# A nanobody against a Bacillaceae helix-turn-helix regulator

The surface under study spans helices and adjoining loops of a helix-turn-helix transcriptional regulator from Bacillaceae, and mixes hydrophobic side chains with charged ones. The binder is a 112-residue nanobody. Nothing here is measured: structures and outcomes alike are computational predictions.

Target: MEIKKKLSEWKKGNPIKKFRKDKGLSQPDVASLLGVSTYTVQRWEDGSVNPSGDNGNKLNELIVGFDDEWKDWKKKRPTV

Starting nanobody: EVQLVESGGGLVQAGGSLRLSCVASGINVEDVVMAWYRQPPGNERDWVATIVERLLKYADSVKGRFTVSRDNAKNTLYLQMNSLEPEDTATYYCWDVSNKIWGQGTLVTVSS

This is the structural model for those sequences.
């Protein structure tokens, strides 16, 4: 129960999620922008997959400071 | 209320160039996701290009020929169309992806 709450709060700070909510975009909207599946965006937002290659480059164009924000966010992932 | 007004369409010969404008009110074009679409006669609207922050994305059919830009002081989105082909004939629309608002469109006709 406690770790589940911590993970939920941590996910709210996800850089992609914050950006898309600030722009009024859904996960499918972001997927369309980046040419990926909505599933891929969901995996980025829950932290199970890291953006890499072309997608990492596109995210740096889309979100100012994305690489640094992503690293900082990943460091804060709750552990058991 | 968000409004988008396209202009700059017209008749142009193949190989020519044209610049479309989309003047926005009720939003700042720099703060939202903006896109260009086009609807060829008798067909559905096709995506042309998207601009958000520093990300520019183009449909394969227009890469290298079309360029999207913004003038934030004039709250205006532009589509520069070069090396036009008859297949580019369509009504061109700007689209506010964030607020889901279409402009009324501007007709571009490319003659051979």
């Amino acid at each position: 129960m406690e770790i589940k709450k911590k993970l939920s709060e941590w996910k709210k700070g996800n850089p992609i999620k914050k950006f898309r909510k600030d722009k009024g975009l859904s996960q499918p909207d972001v997927a369309s922008l980046l040419g990926v599946s909505t599933y891929t965006v969901q995996r980025w937002e829950d932290g199970s997959v890291n953006p890499s290659g072309d997608n990492g480059n596109k995210l740096n164009e889309l979100i100012v400071g994305f690489d640094d924000e992503w690293k900082d966010w990943k460091k804060k992932r709750p552990t058991v | 209320e968000v409004q988008l007004v396209e202009s700059g369409g017209g008749l142009v010969q193949a190989g020519g160039s044209l610049r479309l404008s989309c003047v926005a009110s009720g939003i700042n074009v720099e703060d939202v996701v903006m896109a260009w679409y086009r609807q060829p006669p008798g067909n559905e609207r096709d995506w042309v290009a998207t601009i958000v922050e520093r990300l520019l994305k183009y449909a394969d059919s227009v890469k290298g020929r079309f360029t999207v830009s913004r003038d934030n002081a004039k709250n205006t989105l532009y589509l520069q169309m070069n090396s036009l082909e008859p297949e580019d004939t369509a009504t061109y629309y700007c689209w506010d992806v964030s607020n889901k608002i279409w402009g009324q469109g501007t007709l571009v006709t490319v003659s051979s």

Numbering runs sequentially along each chain, without an antibody numbering scheme. All substitutions are in the nanobody, and each trial is compared with the template, the best design so far. The first template is the starting design, which has no reliably modelled position on the target.

## The CDR loops

Trial 1 makes D31R and V32T in CDR1 and T50G in CDR2. The variant's predicted grip on the target is looser than before. The substitutions reverse a charge, add a hydroxyl and remove a side chain, but neither design settles into a dependable pose, so contacts cannot explain the decline.

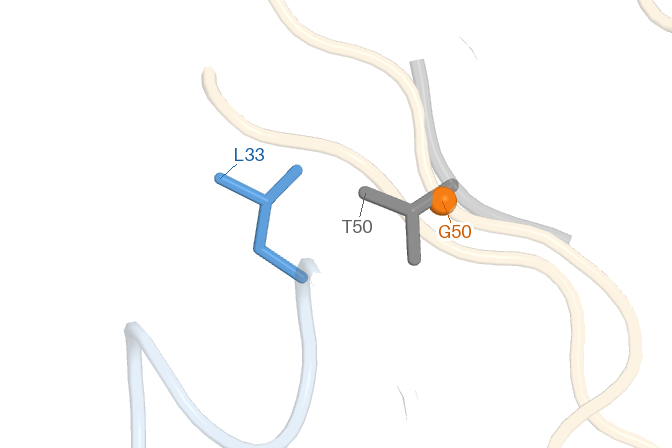
T50G near target L33, with the old binder overlaid on the new pose, the old side chain gray, the new residue orange and target residues blue. Throughout, dashed lines are the polar contacts of just the one model drawn; the text follows the consensus of the predictions, so the two can differ.

Trial 2 makes E53F and R54N in CDR2 and K100N in CDR3. With these, the binder is predicted to end up binding worse. An aromatic ring and two amides replace charged side chains, and the placement on the target stays uncertain.

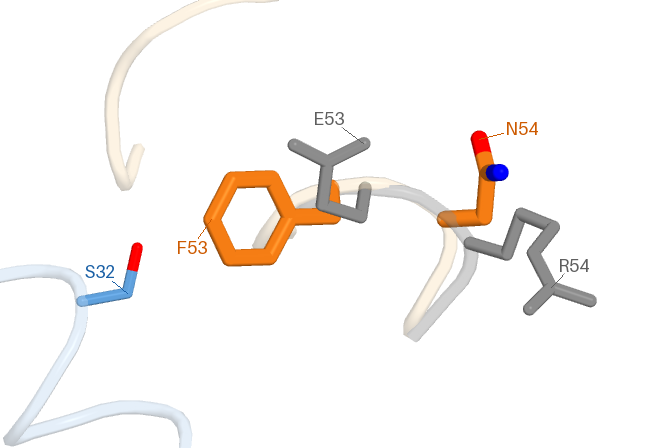
E53F and R54N near target S32, with the old binder overlaid on the new pose.

Trial 3 makes V32E, E53D and K100Y, one in each CDR. The computed affinity trails that of the template. The nanobody becomes more acidic and keeps a carboxylate at 53, again with no trustworthy interface to interpret. The starting design remains the template.

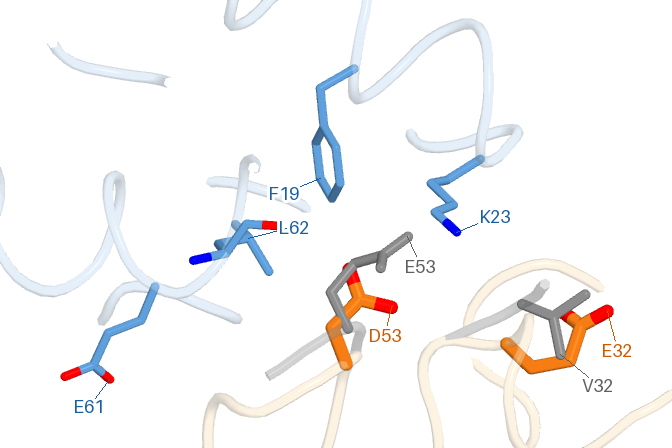
E53D and V32E with target F19, K23, E61 and L62.

Trial 4 makes E53N in CDR2 and S98T in CDR3. The modelled complex binds far more tightly than the template, and a well-defined pose appears. Binder N53 hydrogen-bonds to the backbone of target L62, while binder T98 hydrogen-bonds to the backbone of target K23 and rests against that residue.

An amide can donate a hydrogen bond to a backbone carbonyl, which glutamate ordinarily cannot, and threonine adds a methyl group for packing while keeping serine's hydroxyl. Either or both may account for the gain. Both carry forward into the new template.

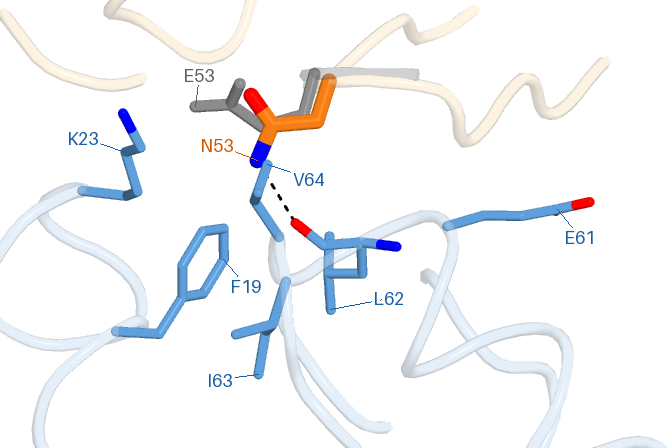
E53N with target F19, K23 and E61 through V64.

## CDR1 and CDR2 against target K23 and E61

Trial 5 makes V33D in CDR1 and L55Y in CDR2. The variant's expected grip is far looser than before. In the template, binder V33 lies against target K23 and L25, and binder L55 against target L33, E61 and L62. The variant has no dependable pose. Burying a carboxylate or a phenolic hydroxyl among leucines may be costly, though the two effects cannot be separated.

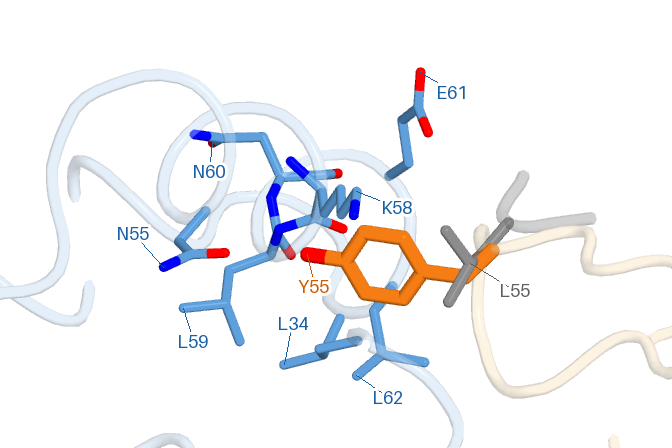
L55Y near target L34, K58, E61 and L62, with the variant overlaid on the template's pose.

Trial 6 makes V33A and R54E. Here the binder is predicted to bind much worse, and its placement becomes uncertain. Alanine offers less surface to target K23 and L25 than valine does. Binder R54 lies against target E61 and shares a backbone-to-backbone hydrogen bond with it, so a glutamate there could bring like charges together.

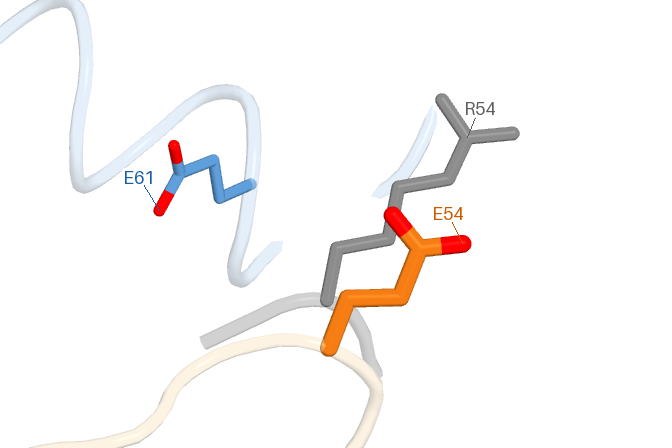
R54E with target E61.

Trial 7 makes D31G and N53G. The predicted affinity falls far below the template's, with no settled pose. Binder D31 bonds to target K23 through its own backbone, which glycine could also do, but glycine at 53 has no side chain to reach the backbone of target L62. Both loops probably become more flexible too. The trial 4 design remains the template.

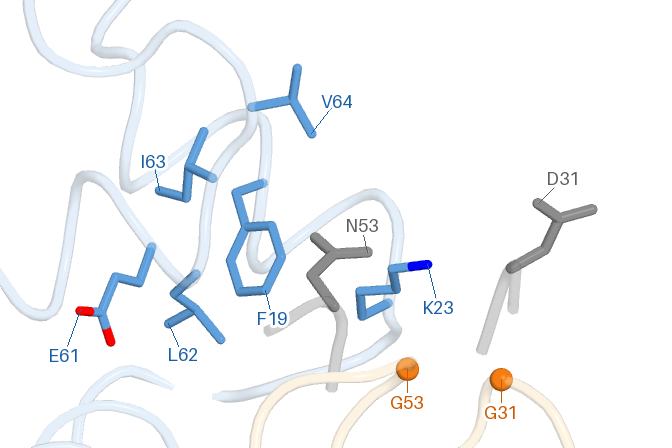
N53G and D31G with target F19, K23 and E61 through V64.

## CDR3 and the region around target G24

Trial 8 makes D31E in CDR1 and V97H in CDR3. The complex is predicted to bind more tightly than the template. Binder E31 keeps the backbone hydrogen bond to target K23. Where binder V97 only grazes target L25, H97 hydrogen-bonds to target D29 and to the backbone of G24. Binder K57 also comes to rest against target S32.

The imidazole's nitrogens suit this polar edge, making H97 the likelier contributor, although it is not tested alone. Both substitutions join the template.

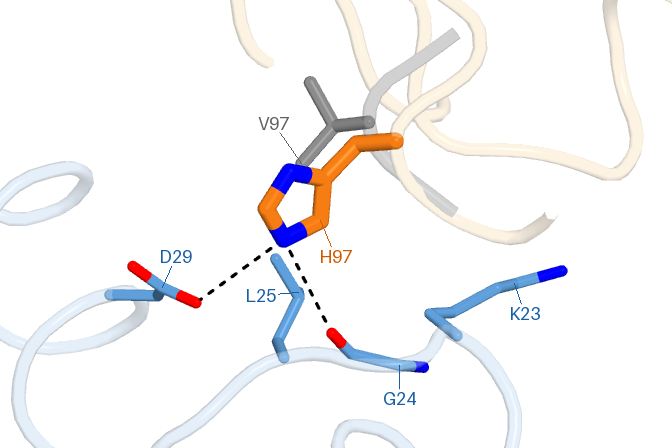
V97H with target K23, G24, L25 and D29.

Trial 9 makes V52E in CDR2 and H97N and T98P in CDR3. The variant's computed grip is much looser than before, and the pose is no longer reliable. Glutamate puts a charge where binder V52 meets target F19 and L62. Asparagine may not reproduce histidine's bridge between target G24 and D29, and proline lacks the hydroxyl that T98 offers to the target K23 backbone.

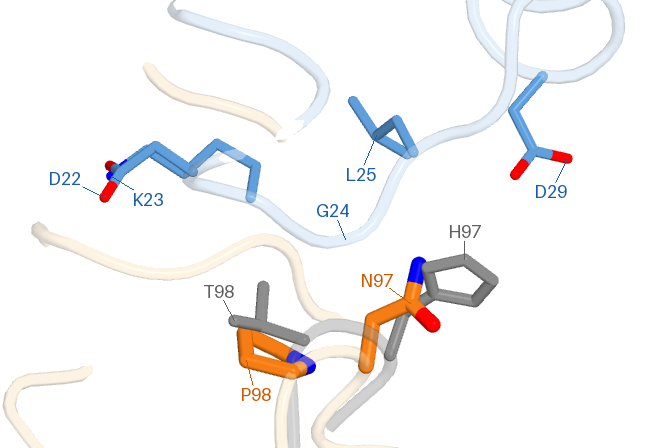
H97N and T98P near target D22 through L25 and D29, with the variant overlaid on the template's pose.

Trial 10 makes T50S, N53H and T98S. With this set, the binder is expected to bind far worse, and it finds no clear position. The serines each lack a methyl group, at sites where the threonines touch target L33 and K23. Histidine is bulkier than binder N53 and may fit poorly by the target L62 backbone. The trial 8 design stays as the template.

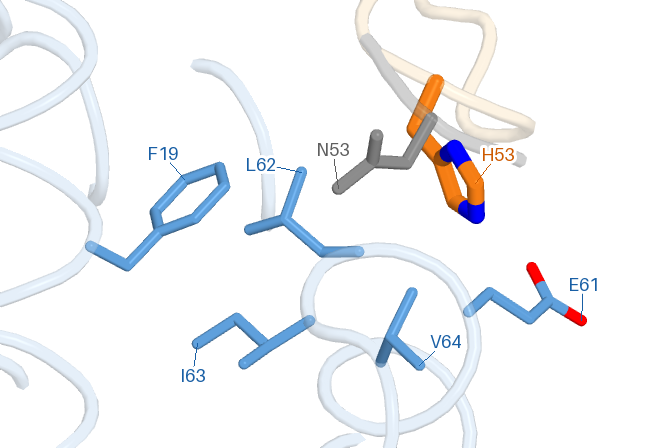
N53H with target F19 and E61 through V64.

## CDR2 between target S32 and L62

Trial 11 makes L55F and K57I in CDR2. The modelled affinity trails the template's by a wide margin. Binder F55 keeps leucine's contacts with target L33, E61 and L62 and adds L34 and K58. Binder K57, however, hydrogen-bonds to the target S32 backbone and lies along S32 and L33, whereas I57 only brushes L33. Losing the long, amine-tipped side chain plausibly outweighs the ring's extra packing.

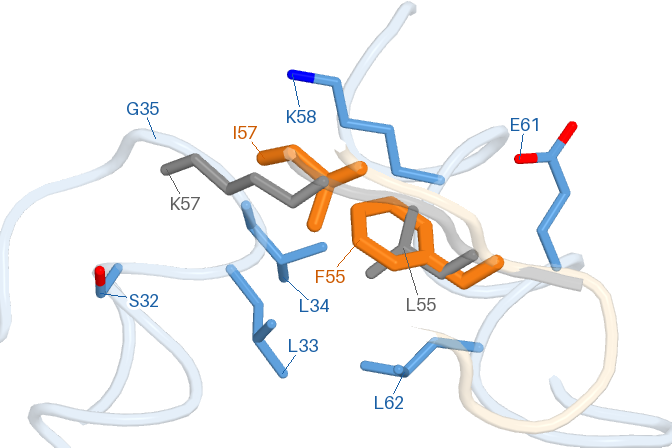
L55F and K57I with target S32 through G35, K58, E61 and L62.

Trial 12 makes E31D and N53E, restoring the starting residues at both positions. The predicted complex binds less tightly than the template. Binder D31 keeps the backbone bond to target K23. Binder E53 forms a salt bridge with target K23 and touches F19 and L62, but gives up the bond to the L62 backbone. Binder V52 gains contact with target L33, and binder L55 loses target E61. The salt bridge, it seems, does not make up for what is lost.

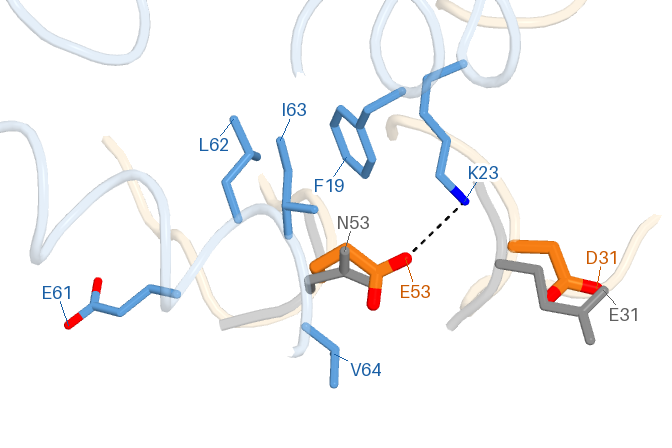
N53E and E31D with target F19, K23 and E61 through V64.

Trial 13 makes E31K and N53S. The variant's predicted grip is far looser than before. Yet binder K31 retains the backbone bond to target K23, and binder S53 both bonds to the target L62 backbone and touches that residue. Again binder V52 gains target L33 and binder L55 loses target E61. These contacts do not explain so large a drop; repulsion between binder K31 and target K23 is one possibility. The template is unchanged.

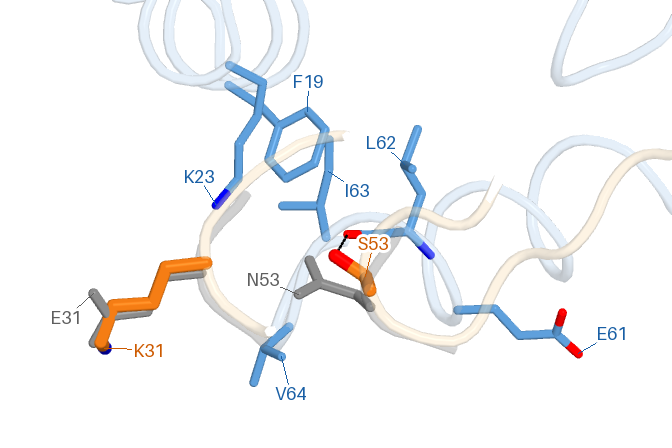
N53S and E31K with target F19, K23 and E61 through V64.

## The patch around target L25, L33 and L62

Trial 14 makes K57T in CDR2 and H97M in CDR3. With this pair, the binder is computed to bind much worse. Binder T57 loses the bond to the target S32 backbone and hardly reaches L33. Binder M97 trades histidine's hydrogen bonds for packing against target L25 and L33.

Other contacts shift as well. Binder V33 moves from target K23 toward L33, binder L55 from target L33 toward K58, and binder V52 leaves target F19. Binder K100 gains a salt bridge with target D29. The lost hydrogen bonds may be what holds the template in register.

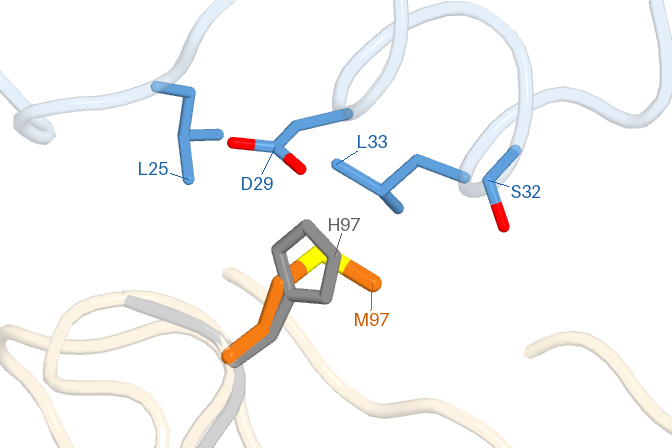
H97M near target L25, D29, S32 and L33, with the old binder overlaid on the new pose.

Trial 15 makes V33L and T50L. The expected affinity is far below that of the template. Both new leucines touch target L33, as binder T50 already does, but binder position 33 loses target K23 while keeping L25. Binder K57 leaves target S32 to bond with the L33 backbone, and binder L55 loses target E61. The extra bulk may push CDR2 out of place, and neither substitution is kept.

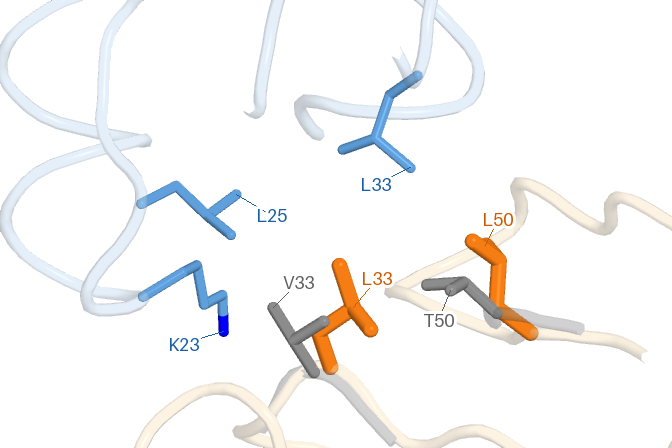
V33L and T50L with target K23, L25 and L33.

Trial 16 makes V52M, R54K and L55F in CDR2. The modelled complex binds more tightly than the template. Binder M52 keeps valine's contacts with target F19 and L62 and extends to K23. Binder K54 preserves arginine's charge, its contact with target E61 and their backbone pairing. Binder F55 adds target L34 to leucine's contacts and makes its own backbone bond with target E61.

Nearby, binder N53 now touches target V64, and binder H97 target L25. Binder K57 no longer rests on target S32 but bonds to the backbones of both S32 and L33. Fuller hydrophobic packing probably helps, though no single substitution can be credited. F55 also appears in trial 11, which points to K57I as the likelier liability there. All three substitutions are kept.

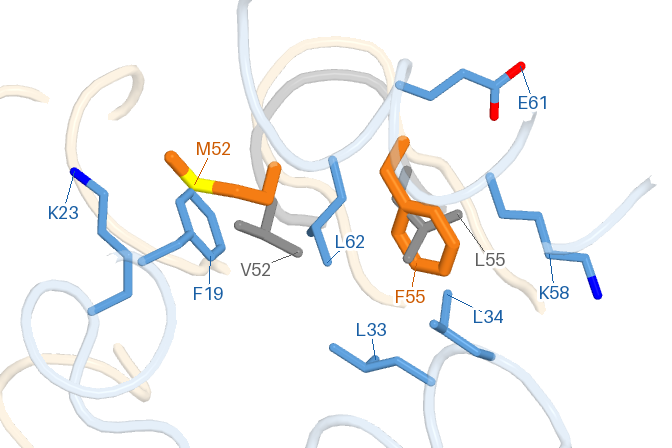
L55F and V52M with target F19, K23, L33, L34, K58, E61 and L62.

## The whole interface

The best design overall is that of trial 16, carrying D31E, V52M, E53N, R54K, L55F, V97H and S98T. It has a well-defined modelled interface and is predicted to bind far better than the start.

Final nanobody: EVQLVESGGGLVQAGGSLRLSCVASGINVEEVVMAWYRQPPGNERDWVATIMNKFLKYADSVKGRFTVSRDNAKNTLYLQMNSLEPEDTATYYCWDHTNKIWGQGTLVTVSS

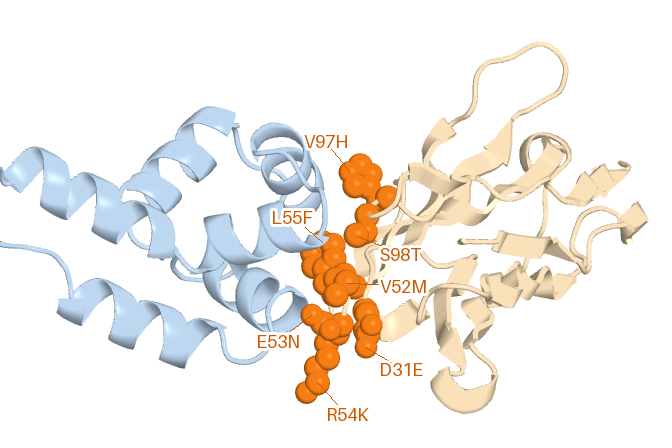
The final complex, with the target pale blue, the binder pale orange and side chains that differ from the start as orange spheres.

The predictions favor a hydrophobic centre ringed by hydrogen bonds, mostly to the target's backbone. Binder M52 and F55 cover target F19, L33, L34 and L62, with compact V33 and T50 against target L25 and L33. On one rim, the binder's N53 amide meets the target L62 backbone, and a basic residue at 54 lies beside target E61. Elsewhere, a long donor, binder K57, reaches the target S32 and L33 backbones. Binder H97 bridges target G24 and D29, binder T98 holds target K23, and binder K100 bonds to the target G24 backbone. Position 31 binds through its backbone and is acidic in every template.

Since substitutions come in groups, the cautions are inferences. The predictions disfavor acids at binder 33, 52 and 54, shrinking or enlarging the side chains at 33 and 50, shortening K57, and replacing N53, H97 or T98. Added packing or a new salt bridge does not appear to pay when it comes at the cost of the rim's hydrogen bonds.